How does a binder hold on to a surface that mixes oily side chains with charged ones? It has to cover the hydrophobic parts without stripping water from charges and backbone groups that it cannot pair. That is the problem posed by a site on the Phage-Barnase-EndoU-ColicinE5/D-RelE like nuclease 2 domain-containing protein from Candidatus Pacearchaeota.

The target sequence, which may be one domain of that protein: MVRGDIVFEVDDRNGKKIRLTKKQWRHITKYHRYMANYLEEIKETLIDPIRITDSLYDEKVRYHFTYLKHISHSKKYLLVAVRYLNGEGFVVTAYLEKNIK

The starting binder, a 117-residue nanobody: QWQLVESGGGLVQAGGSLRLSCTASGFTSDIILRGWYRQTAGNEREWVAFILDDDDTDYADSVKGRFTISRDNAKNTVYLQMNSLKPEDTAVYYCAAFSVSTGGMSWGQGTPVTVSS

Predicted complex (target, then binder):
Amino acid sequence: MVRGDIVFEVDDRNGKKIRLTKKQWRHITKYHRYMANYLEEIKETLIDPIRITDSLYDEKVRYHFTYLKHISHSKKYLLVAVRYLNGEGFVVTAYLEKNIK
Amino acid sequence: QWQLVESGGGLVQAGGSLRLSCTASGFTSDIILRGWYRQTAGNEREWVAFILDDDDTDYADSVKGRFTISRDNAKNTVYLQMNSLKPEDTAVYYCAAFSVSTGGMSWGQGTPVTVSS
Repeated sequence: MVRGDIVFEVDDRNGKKIRLTKKQWRHITKYHRYMANYLEEIKETLIDPIRITDSLYDEKVRYHFTYLKHISHSKKYLLVAVRYLNGEGFVVTAYLEKNIK
Repeated sequence: QWQLVESGGGLVQAGGSLRLSCTASGFTSDIILRGWYRQTAGNEREWVAFILDDDDTDYADSVKGRFTISRDNAKNTVYLQMNSLKPEDTAVYYCAAFSVSTGGMSWGQGTPVTVSS
């Protein structure tokens, strides 16, 4: 595991480490360019989400949500997708959504 | 801990150029991302550009091709070269840094830029 490639590392509510790598940050900001405004909010969502849901398509993936009431975007739920492996998680993507699913 | 100090803002005519500087003082070894954001009254802060500690950069679509972010590590300084300025670039510009150890963004005080037509 290459620590020098990490943007942040946080503990989730259960004490599990979740990491955002530079590669995944670049992926997020390339495919969801407005997400360059929300790096700190991505981190904070993982620390204190309002909802966590399971992915229907990958049992190792969970979606963490928070609500960003003060942003001007029409979609105000921040979704952070985390893949868990061996008790640790990595951010795979993040974007704004209209609803929690 | 550490501070960000901006300079280089001011009044400029459309089509002109400005160079903003942001110097970090204090302990800075764990800064992963440096960036520029801007804000107009009544609106949220808008991302402009960032540079990672490996020199990878990116820009908001509205400034790409006109603005260039760069850094001088010996001076702990990040620059924003703003060319071909437009009135819609008028804003208060903030430099920012994201630190691994604090897990958060730190912000400078802001430097006003006014572009007149």

All structures and effects on binding here are inferred by computation, and none has been observed in an experiment. Residues are numbered sequentially along each chain, not by an antibody scheme. Each step makes one mutation in the incumbent, the best design so far, and is compared with it.

What happens with Phe98Leu in the binder's CDR3 loop, where the ring rests against the target's Val7, Phe8 and Leu39? Predicted binding is sharply reduced, and the model can no longer place the nanobody with confidence. Leucine is hydrophobic too, but it probably cannot span this patch of strand and helix as a broad ring does.

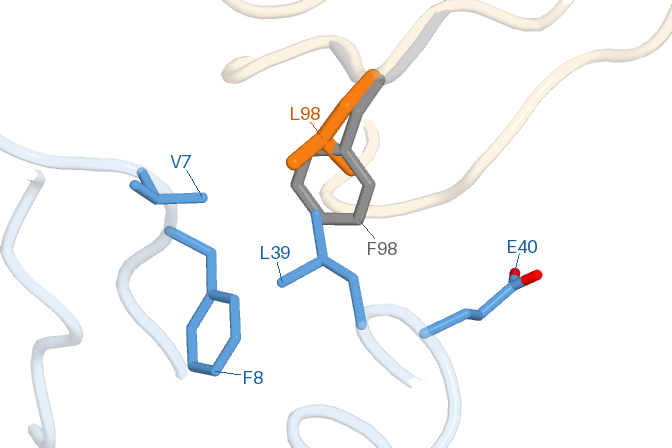
Phe98Leu laid onto the earlier pose near target Val7, Phe8 and Leu39, with the old side chain gray, the new one orange and target residues blue. Dashes in these pictures mark polar contacts in a single prediction; the text counts only contacts that most of the models share.

Over in CDR2, Leu52 lies against the target's Lys22 and Arg26, so how does Leu52Gln fare? The variant is far less likely to bind, by the model, and has no reliable pose. Lysine and arginine carry their charges on long hydrocarbon stems, which may suit leucine better than a polar amide.

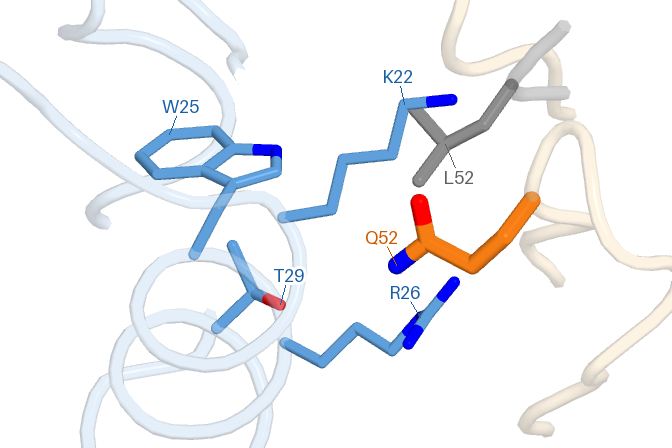
Leu52Gln with target Lys22, Trp25, Arg26 and Thr29.

What about Asp53Gln next door, where the aspartate forms a salt bridge with the target's Lys22? Predicted affinity is much lower. The placement becomes uncertain, plausibly because a neutral amide cannot replace the attraction between opposite charges.

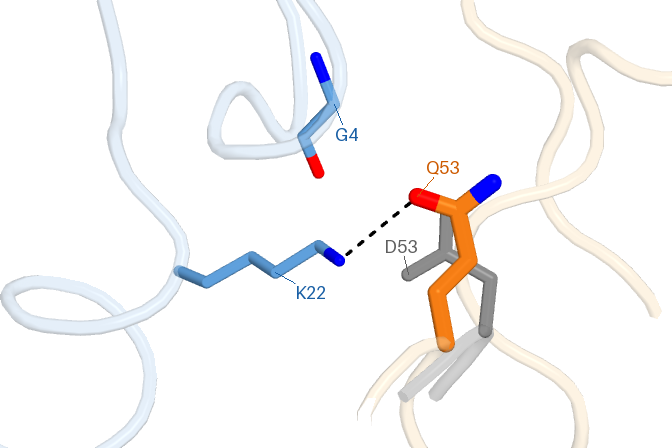
Asp53Gln with target Gly4 and Lys22.

How does Leu52Val do, putting a smaller hydrophobic residue where leucine meets the target's Lys22 and Arg26? The modelled interaction gets much weaker, and no convincing complex emerges. Valine is shorter and branches nearer the backbone, so it may not reach the target.

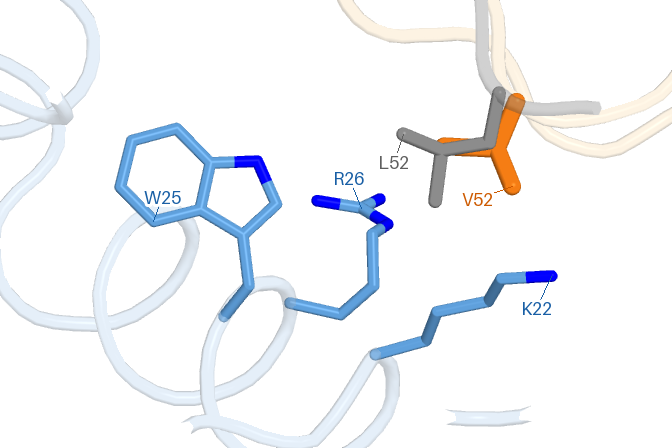
Leu52Val overlaid on the earlier pose, with target Lys22, Trp25 and Arg26.

Both of those target neighbours of Leu52 are positive, so what does Leu52Glu do? It is predicted to be strongly deleterious. Without a trustworthy pose there is no evidence of a new salt bridge, and the likely lesson is that nonpolar packing matters more here than an extra charge.

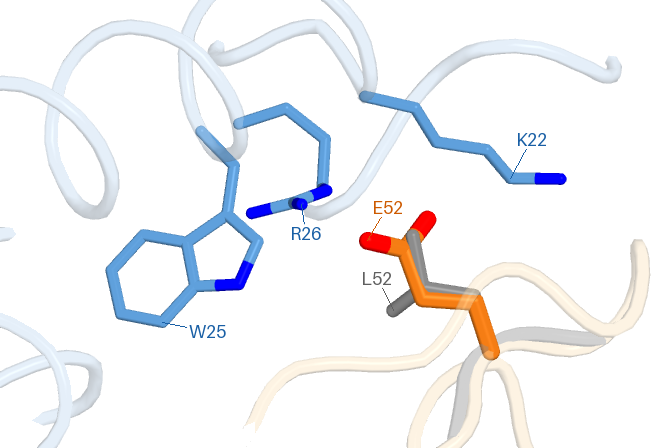
Leu52Glu superimposed on the earlier pose, with target Lys22, Trp25 and Arg26.

In CDR1, Ile32 touches the target's Val7, so what follows from Ile32Ser? Predicted binding is improved, and this variant becomes the incumbent. Serine keeps the contact and adds a hydrogen bond to the backbone of Val7, a likely source of the gain. Elsewhere, the binder's Asp54 picks up packing and a salt bridge with target Lys22, while Leu52 loses touch with target Arg26.

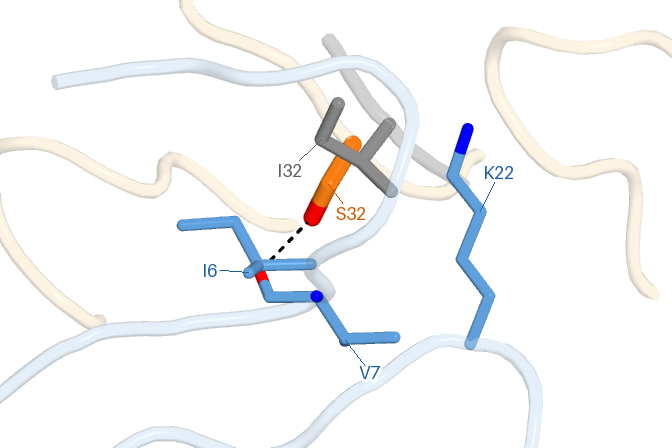
Ile32Ser with target Ile6, Val7 and Lys22.

With Leu52 now resting only on the target's Lys22, what is the effect of Leu52Phe? Predicted affinity falls steeply, and the model cannot settle on a binding mode. The rigid ring may be the wrong shape for the space that leucine occupies.

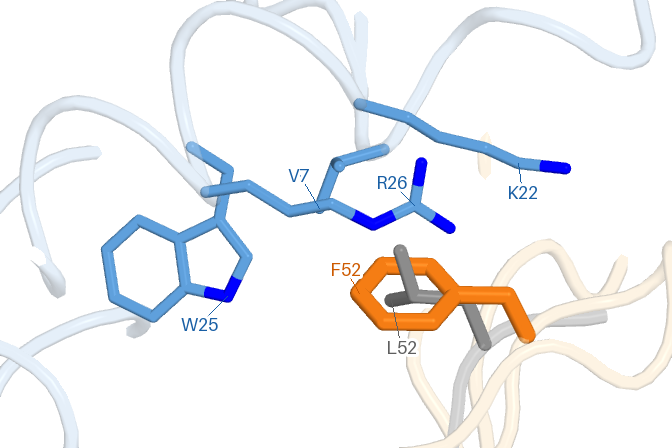
Leu52Phe with target Val7, Lys22, Trp25 and Arg26.

What of Asp58Glu, which lengthens a CDR2 acid that forms salt bridges with the target's Arg26 and Arg33? By the model, binding becomes far less likely. No dependable structure results, but since the charge is unchanged, the extra methylene presumably moves the carboxylate out of position.

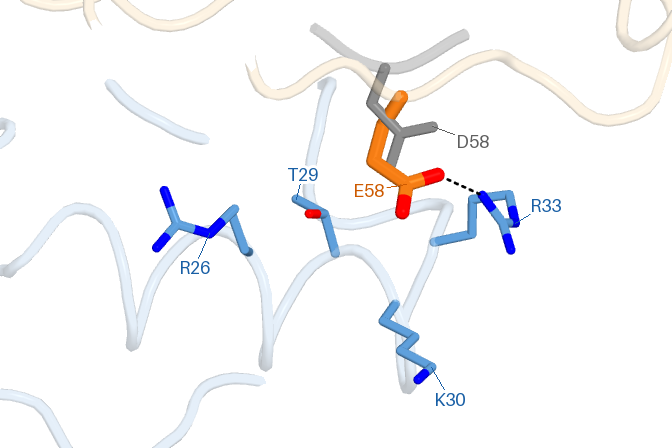
Asp58Glu with target Arg26, Thr29, Lys30 and Arg33.

Ser32 both touches the target's Val7 and bonds to its backbone, so how does Ser32Ala compare? The modelled interaction gets far weaker. Alanine still touches Val7 but has no hydroxyl for the hydrogen bond, which suggests that smallness alone is not enough. The binder also loses the Asp54 contacts with target Lys22 and a bond from the Met105 backbone to target Glu40.

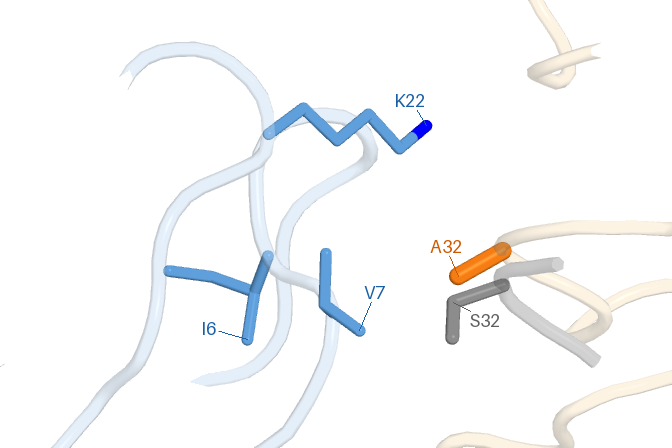
Ser32Ala with target Ile6, Val7 and Lys22.

What does Asp54Tyr do in CDR2, where the aspartate lies along the target's Lys22 and pairs with its charge? Predicted binding is greatly reduced, and the pose is left in doubt. Lost charge and added bulk could each be responsible, and this step cannot separate them.

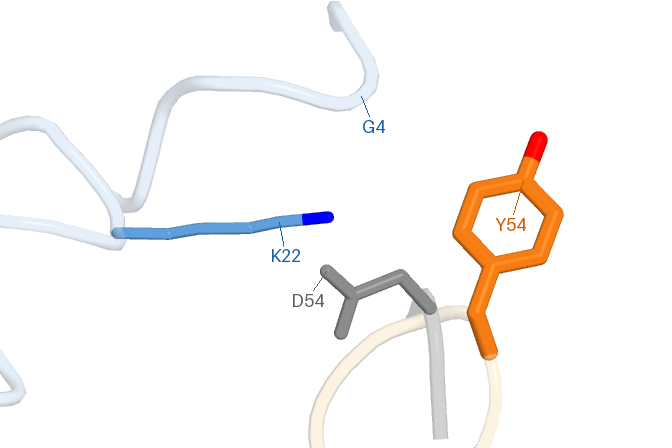
Asp54Tyr placed on the earlier pose, with target Gly4 and Lys22.

Phe50 in CDR2 covers Trp25, Arg26 and Thr29 on a target helix, so what comes of Phe50Ile? The mutation is predicted to be deleterious. Isoleucine only grazes Trp25, and the binder's Asp54 stops packing against target Lys22. A flat ring probably covers this helix face more fully than a compact, branched side chain.

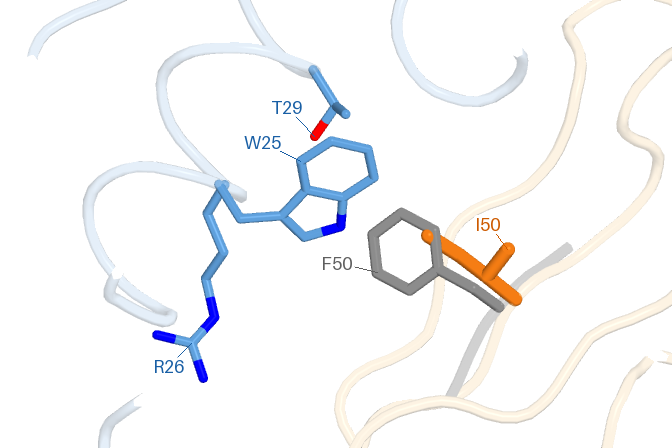
Phe50Ile with target Trp25, Arg26 and Thr29.

How does Ser32Tyr fare, exchanging the serine bonded to the target's Val7 backbone for another residue with a hydroxyl? Predicted affinity is far lower, with no well-defined complex. Tyrosine holds its hydroxyl at the end of a large ring, probably too far out to make the same bond.

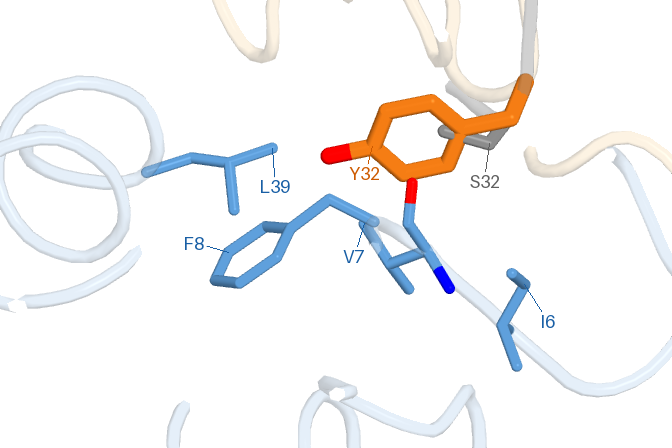
Ser32Tyr laid over the earlier pose, with target Ile6, Val7, Phe8 and Leu39.

Back in CDR3, Val100 contacts the target's Val2, so what is the result of Val100Ala? The modelled interaction gets stronger, and Ala100 joins Ser32 in the incumbent. In place of the Val2 contact, the alanine's backbone forms a hydrogen bond with the backbone of target Glu9, perhaps because a smaller side chain lets the loop approach the strand. The binder's framework residue Glu44 meanwhile loses contact with target Ile71.

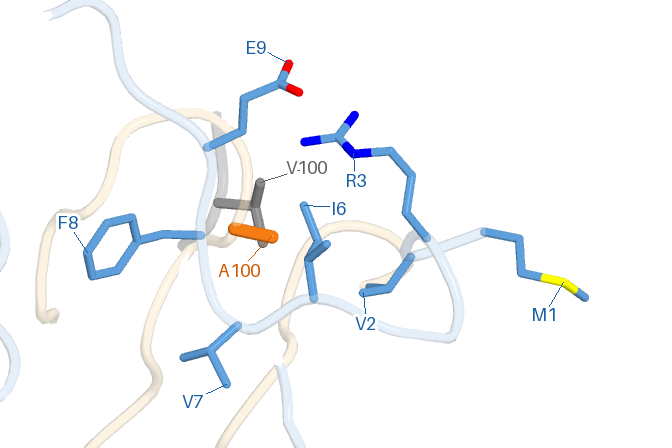
Val100Ala with target residues including Val2, Val7, Phe8 and Glu9.

In this new background, what happens when Ser32Ile replaces the serine bonded to target Val7 with the starting residue? Predicted binding is reduced. Isoleucine touches Val7 without bonding to its backbone, and although Glu44 regains target Ile71, that apparently does not make up for the missing hydrogen bond.

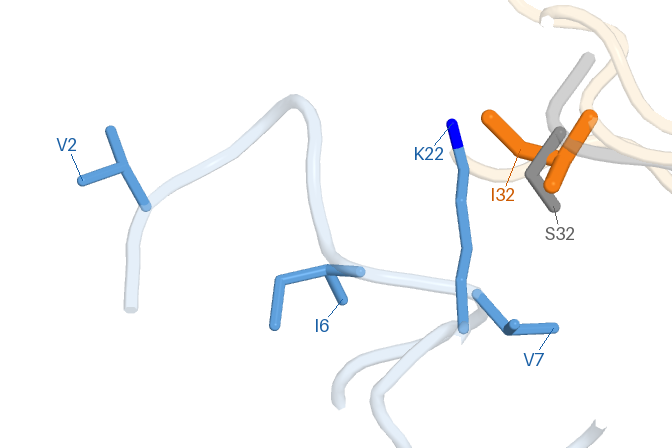
Ser32Ile with target Val2, Ile6, Val7 and Lys22.

The incumbent's Leu52 now meets the target's Lys22, Trp25 and Arg26, so how does Leu52Phe do in this setting? It is predicted to be highly deleterious. The ring reaches Lys22 and Trp25 but not Arg26. The binder's Leu33 also parts from target Trp25 and its Phe50 from target Thr29, and the Met105 backbone loses its bond to target Glu40. Making room for the ring seems to disturb the wider interface.

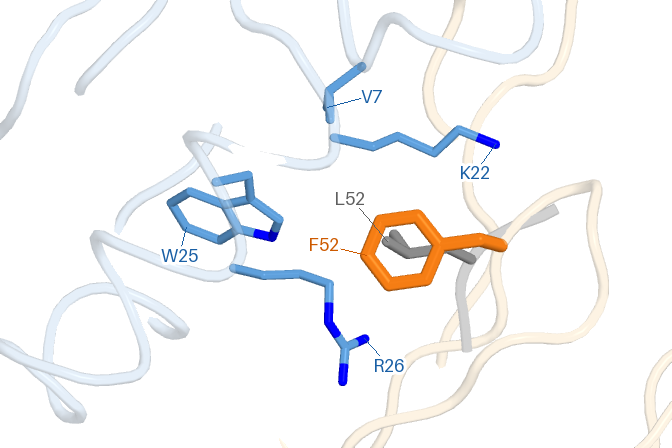
Leu52Phe with target Val7, Lys22, Trp25 and Arg26 drawn around it.

What does Gly104Val change, at a CDR3 position that only brushes the target's Glu40 and Lys43? Predicted affinity is higher, and the mutation is carried forward. Valine makes similarly faint contact, so its own interactions do not explain the gain. The binder's Phe98 now also reaches Glu40, which might reflect a stiffer or slightly shifted loop.

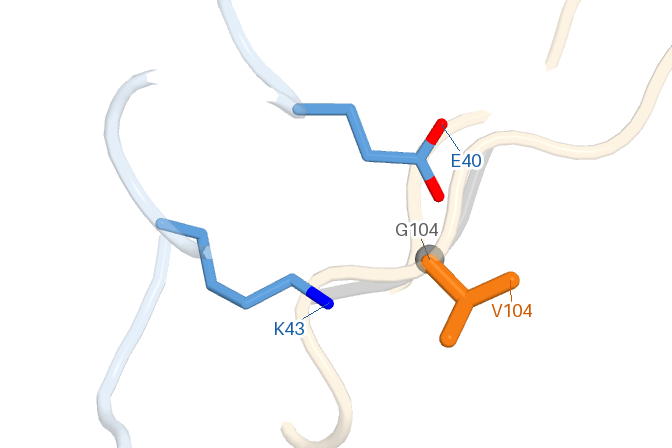
Gly104Val with target Glu40 and Lys43.

What about Ser32Leu, which puts leucine where serine touches the target's Val7 and bonds to its backbone? This variant is much less likely to bind, by the model, and cannot be placed reliably. Leucine lacks the hydroxyl, but so does isoleucine, which keeps a pose in earlier backgrounds, so shape may add to the cost.

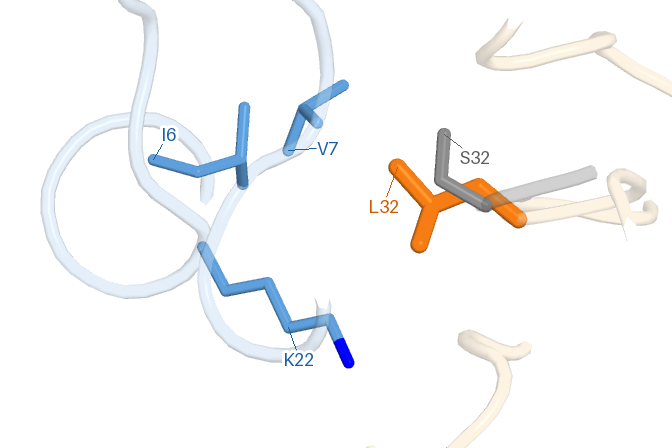
Ser32Leu with target Ile6, Val7 and Lys22.

The best design overall carries Ile32Ser, Val100Ala and Gly104Val. Its predicted binding is greatly improved over the start, and its interface is modelled with confidence.

Its sequence: QWQLVESGGGLVQAGGSLRLSCTASGFTSDISLRGWYRQTAGNEREWVAFILDDDDTDYADSVKGRFTISRDNAKNTVYLQMNSLKPEDTAVYYCAAFSASTGVMSWGQGTPVTVSS

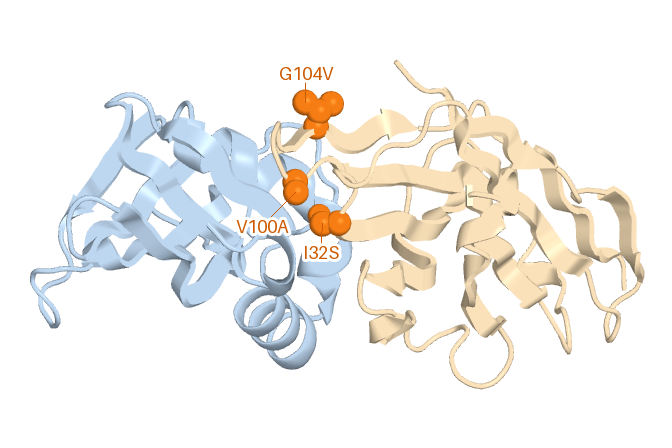
The whole final complex, with the target pale blue, the binder pale orange and the side chains changed by Ile32Ser, Val100Ala and Gly104Val as orange spheres.

For this target, the predictions favor hydrophobic side chains of particular shapes. The binder's Phe98 spans the target's Val7, Phe8, Leu39 and Glu40, while its Leu33, Phe50 and Leu52 gather on target Trp25. Rings are preferred to the aliphatic replacements tried at 50 and 98. At 52, leucine outranks smaller, larger, polar and acidic alternatives.

They also favor short acids in CDR2, facing the target's positive charges: Asp53 and Asp54 at Lys22, and Asp58 at Arg33. In the final model, the binder's Asp56 and Asp61 add salt bridges to target Arg26 and Arg33, and its framework residues Tyr37, Trp47 and Glu44 form hydrogen bonds with target Ala36, Asn37 and Ser72, respectively, though no step tests these positions.

Along the target's strand, the model prefers residues that allow hydrogen bonds to the backbone, with serine at 32 for Val7 and alanine at 100 for Glu9. It also prefers valine to glycine at 104, for less clear reasons. The changes to avoid, on these predictions, are removing or displacing the hydroxyl at 32, shrinking the rings at 50 and 98, reshaping Leu52, neutralizing the acids at 53 and 54, and lengthening the one at 58.